Designing a Helical Minibinder for a DUF11 Domain-Containing Protein

Our target is a DUF11 domain-containing protein from Flavobacteriaceae.

Target sequence: MKRITLVMLVCLATLCSYGQQSLELKIKKSSDLPITAQEHLYLIEITNISNSPKDFTIVTSDQVCNGIAQNKQIHLKRQVLNSQKTQTIESGTVGANSSLDFFVKISRDATTPLGKWNCTEVKVLSGNNNNISNSLIIKSLVPDPQNFN

Starting binder sequence: DSDDIESILKYLIYIKKMLLKIVKKAKSSGGDSEDDKEEIKDLLQQAIQAARQIYNRLKDKLQ

The two are predicted to dock like this:
């Protein structure tokens, strides 16, 4: 009896560890603005594939663009917005077997170097700062306006 | 909907420009240098990125 109880407790602990990838991220809709726009919005869908509600924190960071020279890569401004575009958000809760949307806004200004690239990683963390999703990469080009005409 | 067409046209213009620059670079005597090869690679990557944006926009419309 006590050994069976201990085995059950260990099995429950390992099942909790397997919940690391319980949220799926995908780009639901890419930017619908011209390449020349200073801001681009990406609609991200977060899907909870588990049977329990999940709290999450959204993290964005610069990542090296594979196959692009280091001197061709720059930082771009990022902002995470709710699905109504009314508030900056950092976190949320998604119900069991449910989905939730948010936006990532990638932006630049007139001083941003031209002909440069940014790769932005988007992922979510649990309340314990563990990765609980796949990573998404948003690859952005800052075009040189001389290339239109 | 007209904004979608304008956006796609801008991506196509950009692809055309990138391809023209590649042809010009490849025809010049500079097409063999390591710097020229890196520039051609970057121009190709920019063209591919613009094409990917067209594809994603069209795919979203077909759903």
């Amino acid at each position: 009896m006590k050994r069976i109880t201990l085995v059950m407790l260990v099995c429950l602990a390992t099942l909790c560890s397997y919940g690391q990838q319980s949220l799926e991220l995908k780009i639901k809709k890419s930017s619908d603005l011209p390449i020349t726009a200073q801001e681009h919005l990406y609609l991200i869908e977060i899907t909870n594939i588990s049977n329990s509600p999940k709290d999450f924190t959204i993290v964005t960071s610069d990542q090296v663009c594979n196959g692009i020279a280091q001197n061709k890569q720059i930082h771009l401004k990022r902002q995470v917005l709710n699905s109504q575009k009314t508030q900056t958000i950092e976190s949320g809760t998604v119900g069991a077997n449910s989905s939730l949307d948010f936006f990532v806004k990638i932006s630049r200004d007139a001083t941003t170097p031209l002909g440069k690239w940014n790769c932005t990683e988007v992922k979510v963390l649990s309340g314990n700062n563990n990765n609980i999703s796949n990573s998404l990469i948003i690859k952005s080009l800052v075009p040189d306006p001389q290339n239109f005409n | 909907d007209s904004d979608d067409i304008e956006s796609i046209l801008k991506y196509l213009i950009y692809i055309k420009k990138m391809l023209l620059k590649i042809v010009k670079k490849a025809k010049s005597s500079g097409g063999d240098s390591e710097d020229d090869k890196e520039e051609i690679k970057d121009l190709l990557q920019q063209a591919i990125q613009a094409a990917r944006q067209i594809y994603n926009r069209l795919k979203d419309k077909l759903q």

Every structure and binding effect we discuss is inferred by computation, not observed in an experiment.

We begin with the binder mutant I13A, D42Y, which is predicted to bind far less tightly than the starting design, our baseline. In that baseline, Ile13 on the binder's first helix rests against the target's Phe148. Asp42, on the second helix, forms a salt bridge with the target's Lys72 and a hydrogen bond with its Trp117. The mutant cannot be placed reliably. Alanine shortens a hydrophobic side chain and tyrosine removes a charge, so either could be responsible.

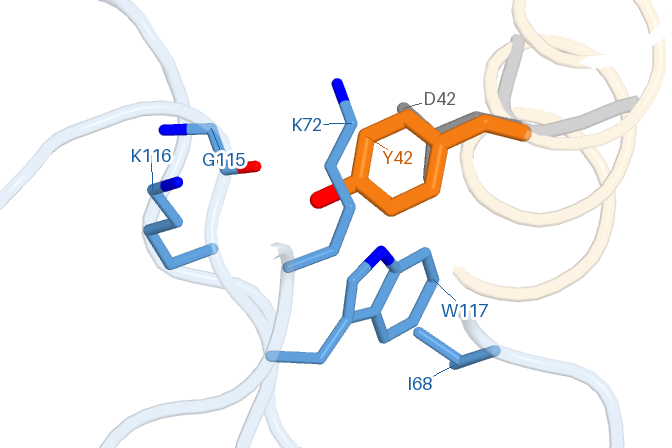
D42Y is overlaid on the earlier design's pose near the target's Lys72 and Trp117, with the old side chain gray, the new one orange and target residues blue. Here and below, any dashes link polar atoms that lie close in one sampled model; the text counts only contacts that most of the models share.

Next, Q49F makes the binder stick more tightly in the prediction. Gln49, on the second helix, lies against the target's Trp117 and hydrogen-bonds to the backbone of its Lys139. Phenylalanine gives up that bond but keeps the Trp117 contact and reaches the target's Ser140 and Leu141. Covering this largely hydrophobic patch with a ring seems to be worth more than the polar bond. Phe49 joins the baseline.

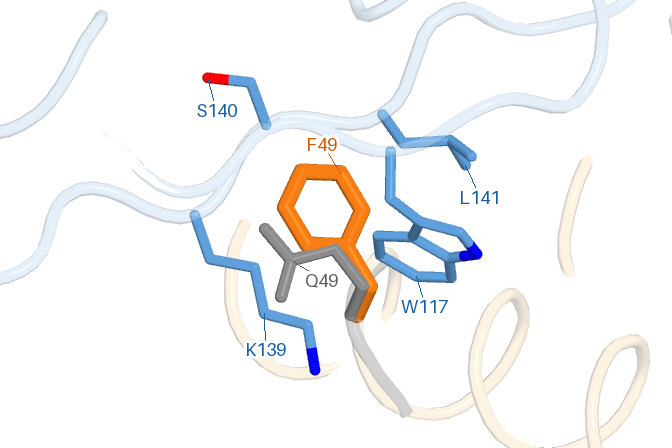
Q49F is shown with the target's Trp117, Lys139, Ser140 and Leu141.

Carrying Y14G, K41R and Q46D, the binder is expected to bind much worse than the baseline. Its Tyr14 normally nestles among the target's Ile35, Leu141, Pro143, Asn147 and Phe148. Its Lys41 bonds to the backbone of the target's Gly67, while its Gln46 leans on Trp117 and Leu141. No dependable pose emerges. Glycine removes the ring and tends to weaken helices, and aspartate brings charge to a greasy surface, but we cannot separate the effects.

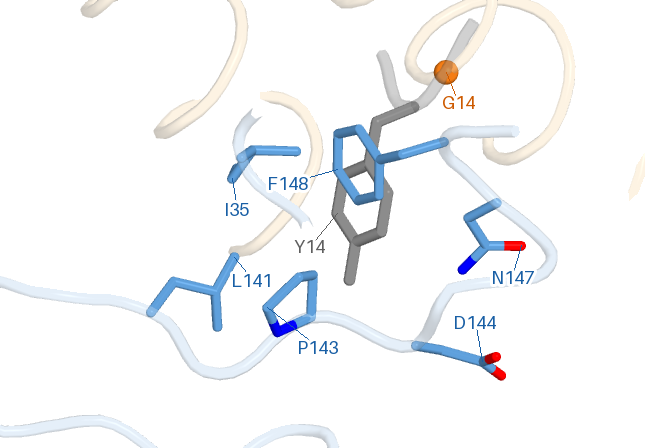
Y14G is shown with the target's Ile35, Leu141, Pro143, Asn147 and Phe148.

For Y14F, Q46M and F49V, predicted affinity declines sharply from the baseline. Again the binder's position is uncertain, so we have no new contacts to read. All these sites touch the target's Leu141 in the baseline. Valine is probably too short to cover what Phe49 covers, though losing the polar groups of Tyr14 or Gln46 could also matter.

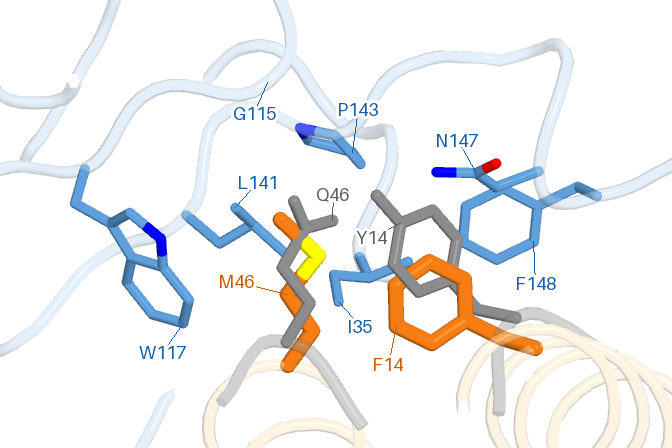
Y14F and Q46M are shown near the target's Trp117, Leu141, Pro143 and Phe148.

Now take Y14F alone, which is predicted to be about indistinguishable from the baseline. The ring stays against the target's Leu141, Pro143, Asn147 and Phe148. It loses the hydrogen bond to Asn147 and the contact with Ile35, and the binder's Ser7 and Tyr11 slip off the target's Pro34. The hydroxyl thus appears dispensable, and this mutation alone does not explain the previous result. We keep tyrosine in the baseline.

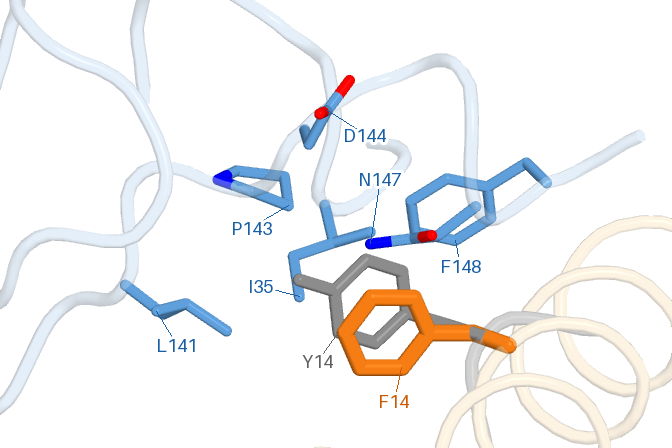
Y14F is shown among the target's Ile35, Leu141, Pro143, Asn147 and Phe148.

The R57T mutant is computed to bind less tightly than the baseline. Arg57, toward the end of the binder's second helix, lies along the target's Asp32 and hydrogen-bonds to its backbone. Threonine makes no lasting contact with the target. Reaching this loop apparently takes a longer side chain.

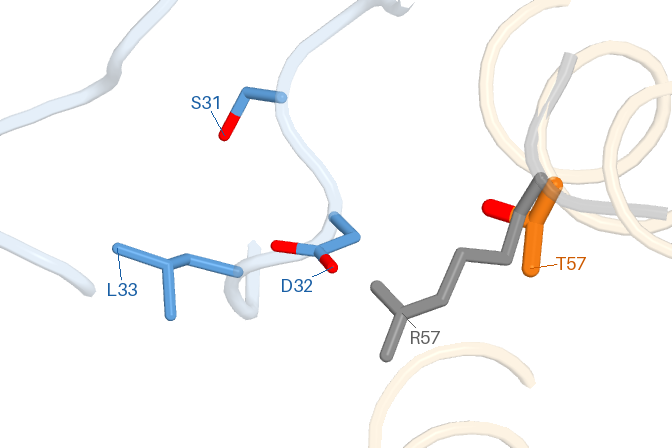
R57T is shown beside the target's Ser31, Asp32 and Leu33.

Together, K10H, Y14H and K17E make the modelled binder stick far less tightly. On the first helix, position 10 loses the target's Pro34 and position 17 loses its Asn147. His14 bonds to the Asn147 backbone and touches Phe148 and Asn149, but leaves the target's Ile35, Leu141 and Pro143. New hydrogen bonds from the binder's Tyr11 and Gln46 do not compensate. A smaller, more polar ring may suit this hydrophobic site poorly, although the other mutations share the suspicion.

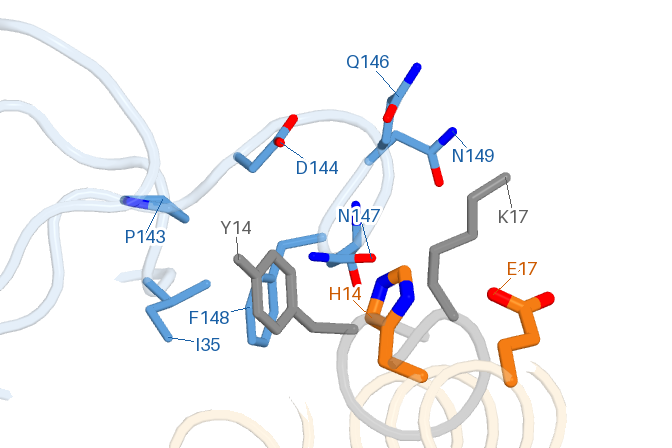
Y14H and K17E are shown near the target's Pro143, Asn147, Phe148 and Asn149.

With E39K, N56H and R57Y, the binder is predicted to bind worse than the baseline. Reversing the charge at position 39 removes a salt bridge to the target's Lys72 and may introduce repulsion. The binder's Asp42 also stops resting against that lysine. His56, like the asparagine before it, only grazes the target's Ser30, while Tyr57 touches Asp32 without arginine's backbone bond. The lost salt bridge is a plausible cause, but it is not tested alone.

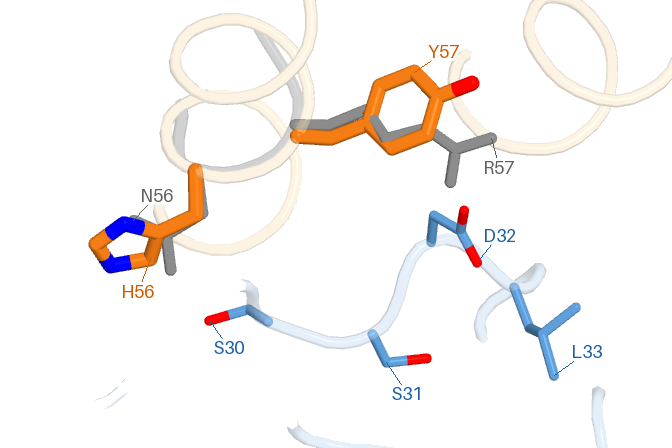
R57Y and N56H are shown along the target's Ser30, Ser31, Asp32 and Leu33.

Pairing Y14F with R57M gives a predicted improvement in affinity over the baseline. Phe14 retains all of tyrosine's packing partners, without the hydrogen bond. Met57 lies against the target's Asp32, whose backbone now bonds to the binder's Ser7 instead. Since Y14F alone changes little, the gain seems to come from methionine, at least alongside Phe14. Its long, flexible chain can reach the loop, though the contacts do not clearly explain why it beats arginine. Both mutations enter the baseline.

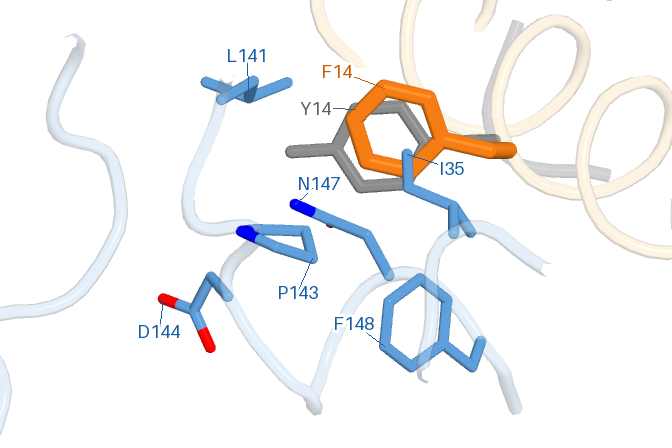
Y14F, here paired with R57M, is shown with the target's Ile35, Leu141, Pro143, Asn147 and Phe148.

Consider F14W, which the model suggests is much looser than the baseline. Tryptophan still touches the target's Ile35, Leu141 and Phe148, but loses Pro143 and Asn147. The binder's Ser7 also lets go of the target's Asp32 and Pro34. The larger ring system probably cannot settle where phenylalanine does, so extra hydrophobic bulk is no advantage here.

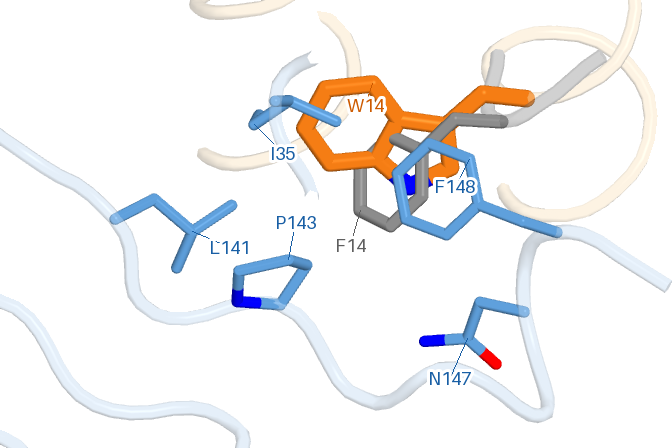
F14W is shown among the target's Ile35, Leu141, Pro143, Asn147 and Phe148.

The Q45R, Q46R mutant is predicted to bind far less tightly than the baseline. The binder's Gln45 bonds to the backbone of the target's Gly67 and touches its Ile68 and Trp117, while Gln46 covers Trp117 and Leu141. With arginines, no reliable placement is found. These long, charged side chains may crowd the surface or be repelled by the target's nearby lysines.

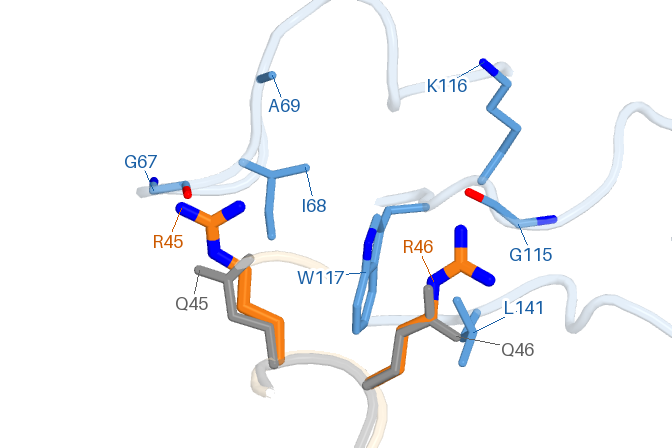
Q45R and Q46R are overlaid on the earlier design's pose near the target's Gly67, Ile68, Trp117 and Leu141.

Put simply, Y11H, N56R and D60R make the binder stick far more tightly in the prediction. His11 keeps tyrosine's contacts with the target's Pro34 and Ile35, adds a hydrogen bond to the Ile35 backbone and reaches Phe148. Positions 56 and 60 previously only brushed the target. Now Arg56 lies along its Ser30 and Asp32, and Arg60 grips Asp32 with a salt bridge and a backbone hydrogen bond. Long, positive side chains are a natural match for this acidic spot. The binder's Lys10, Lys17 and Lys41 also gain contacts, while Ser7 loses its hold. We cannot divide the credit, and all three mutations join the baseline.

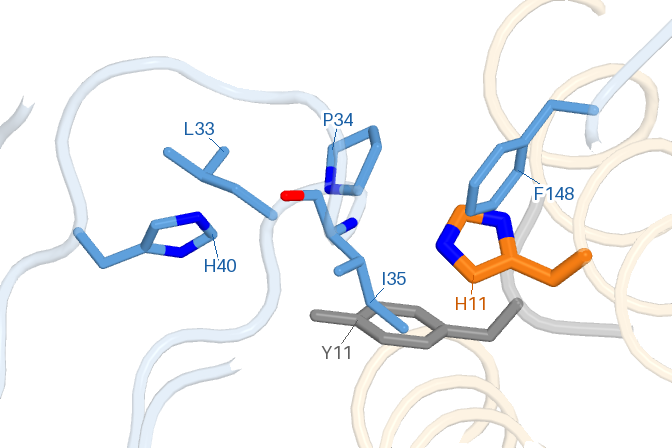
Y11H is shown with the target's Leu33, Pro34, Ile35, His40 and Phe148.

Bearing F14L, K17M and R60K, the binder is expected to bind much worse than the baseline. Leu14 keeps only the target's Phe148, losing Leu141, Pro143 and Asn147. Met17 cannot make lysine's hydrogen bonds to the backbone of the target's Gln146 and Asn149. Lys60 preserves the salt bridge to Asp32 but not the backbone bond. Each mutation gives something up, so the losses may well add together.

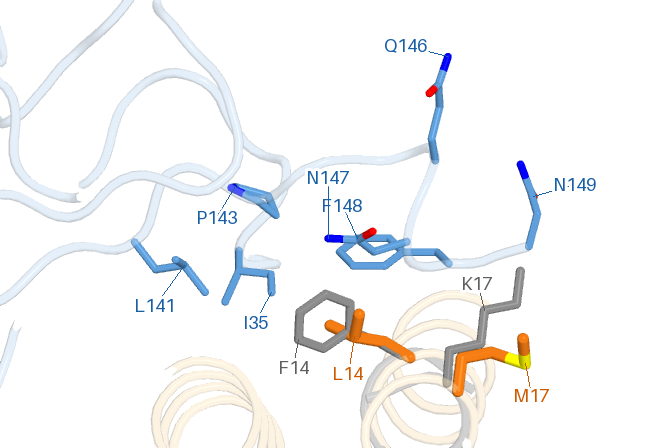
F14L and K17M are shown near the target's Leu141, Pro143, Gln146, Asn147, Phe148 and Asn149.

For S7D, computed affinity shows no real departure from the baseline. Ser7, early in the first helix, hardly meets the target's Pro34, and aspartate settles against it. A carboxylate has little to gain from a proline ring, which may be why the added contact makes so little difference. We keep serine.

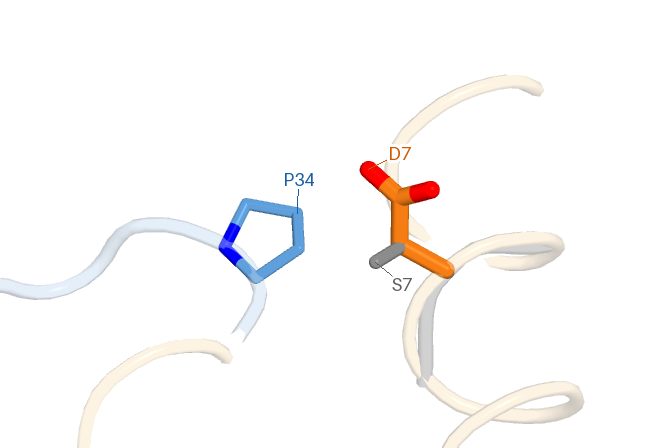
S7D is shown beside the target's Pro34.

Then comes F49W with R60Y, predicted to be far looser than the baseline. Trp49 keeps phenylalanine's partners and even adds a hydrogen bond to the backbone of the target's Lys139. Tyr60, however, abandons the target's Asp32 for its Lys28, Lys29 and Leu43. The binder shifts, and its His11 loses both Pro34 and the bond to Ile35. The missing salt bridge, the bulkier ring at 49, or both could drive that movement.

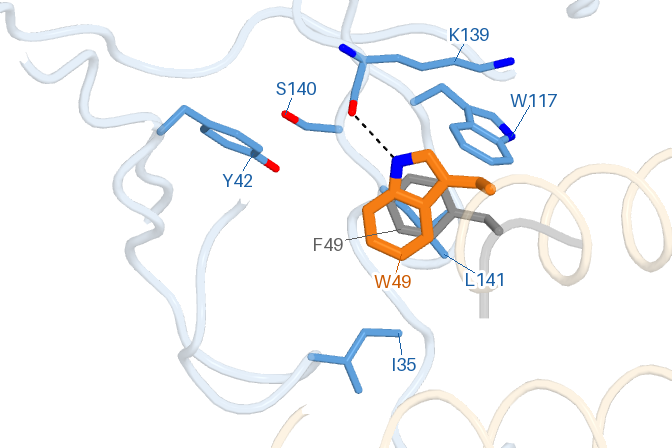
F49W is shown with the target's Ile35, Trp117, Lys139, Ser140 and Leu141.

The I13K, F14I, E38F mutant is modelled as binding far less tightly than the baseline. Positions 13 and 38 only skim the target beforehand, and neither replacement finds a stable partner. Ile14, like leucine earlier, retains only the target's Phe148, and the binder's His11 loses its backbone bond to the target's Ile35. This again suggests that a branched side chain cannot replace the ring at 14, though the mutation is not isolated.

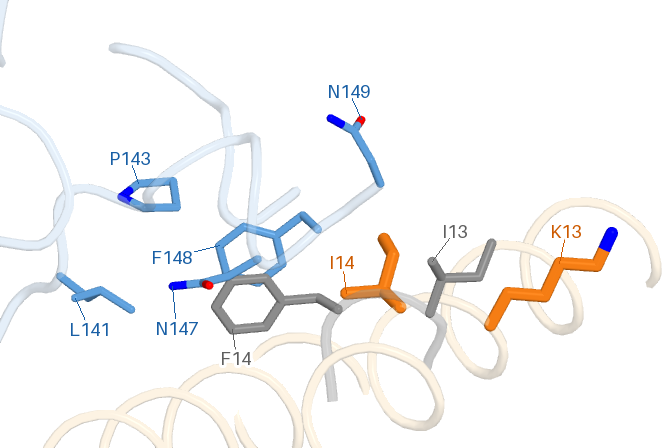
F14I and I13K are shown near the target's Leu141, Pro143, Asn147, Phe148 and Asn149.

Combined, H11R, K21F and M57I make the binder stick far less tightly, according to the prediction. Arg11 bonds to the backbone of the target's Leu33 instead of Ile35, and loses Pro34 and Phe148. Phe21 touches the target's Asn147 but cannot hydrogen-bond to it as lysine does. Met57 rests on the target's Pro34 in this baseline, whereas Ile57 makes no lasting contact, echoing threonine, another short, branched residue. The whole binder moves, so we cannot single out a cause.

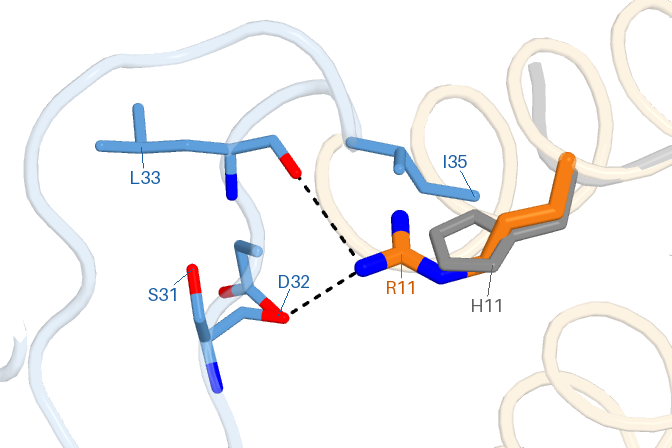
H11R is shown near the target's Ser31, Asp32, Leu33 and Ile35, with the old binder overlaid on the new pose.

The best design overall therefore carries Y11H, Y14F, Q49F, N56R, R57M and D60R. It is predicted to bind far better than the start, and its interface is modelled with confidence.

Final binder sequence: DSDDIESILKHLIFIKKMLLKIVKKAKSSGGDSEDDKEEIKDLLQQAIFAARQIYRMLKRKLQ

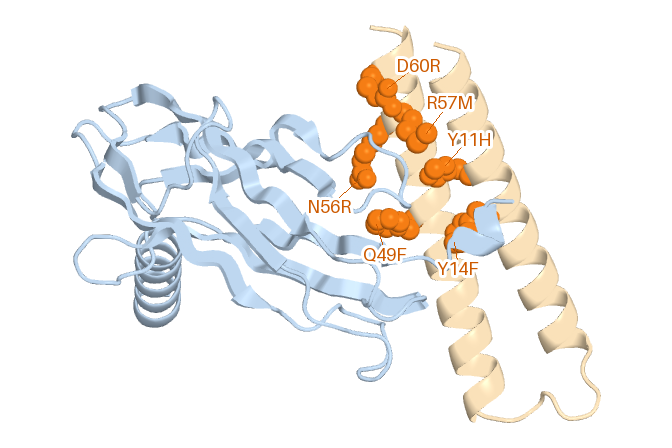
The final complex is shown with the target pale blue, the binder pale orange and the side chains that differ from the start as orange spheres.

So what does this target want? The predictions favor an aromatic ring on each helix. Binder position 14 suits phenylalanine or tyrosine, set against the target's Leu141, Pro143, Asn147 and Phe148. Position 49 suits phenylalanine, spanning the target's Ile35, Trp117 and Leu141.

Along the target's loop from Ser30 to Ile35, they favor histidine at binder position 11, a long, flexible methionine at 57, and arginines at 56 and 60 facing Asp32, with the caveat that the histidine and arginines arrive as a set. They also support keeping the binder's polar framework: Glu39 and Asp42 opposite the target's Lys72, Gln45 and Gln46 over its Trp117, and Lys17 and Lys21 bonding around its Asn147. Position 7 accepts serine or aspartate.

The clearest things to avoid, on these predictions, are tryptophan at 14 and threonine at 57. With less certainty, because the mutations come in groups, they also disfavor small or aliphatic residues at 14, valine or tryptophan at 49, charged residues at 45 and 46, and any loss of the salt bridges to the target's Lys72 and Asp32.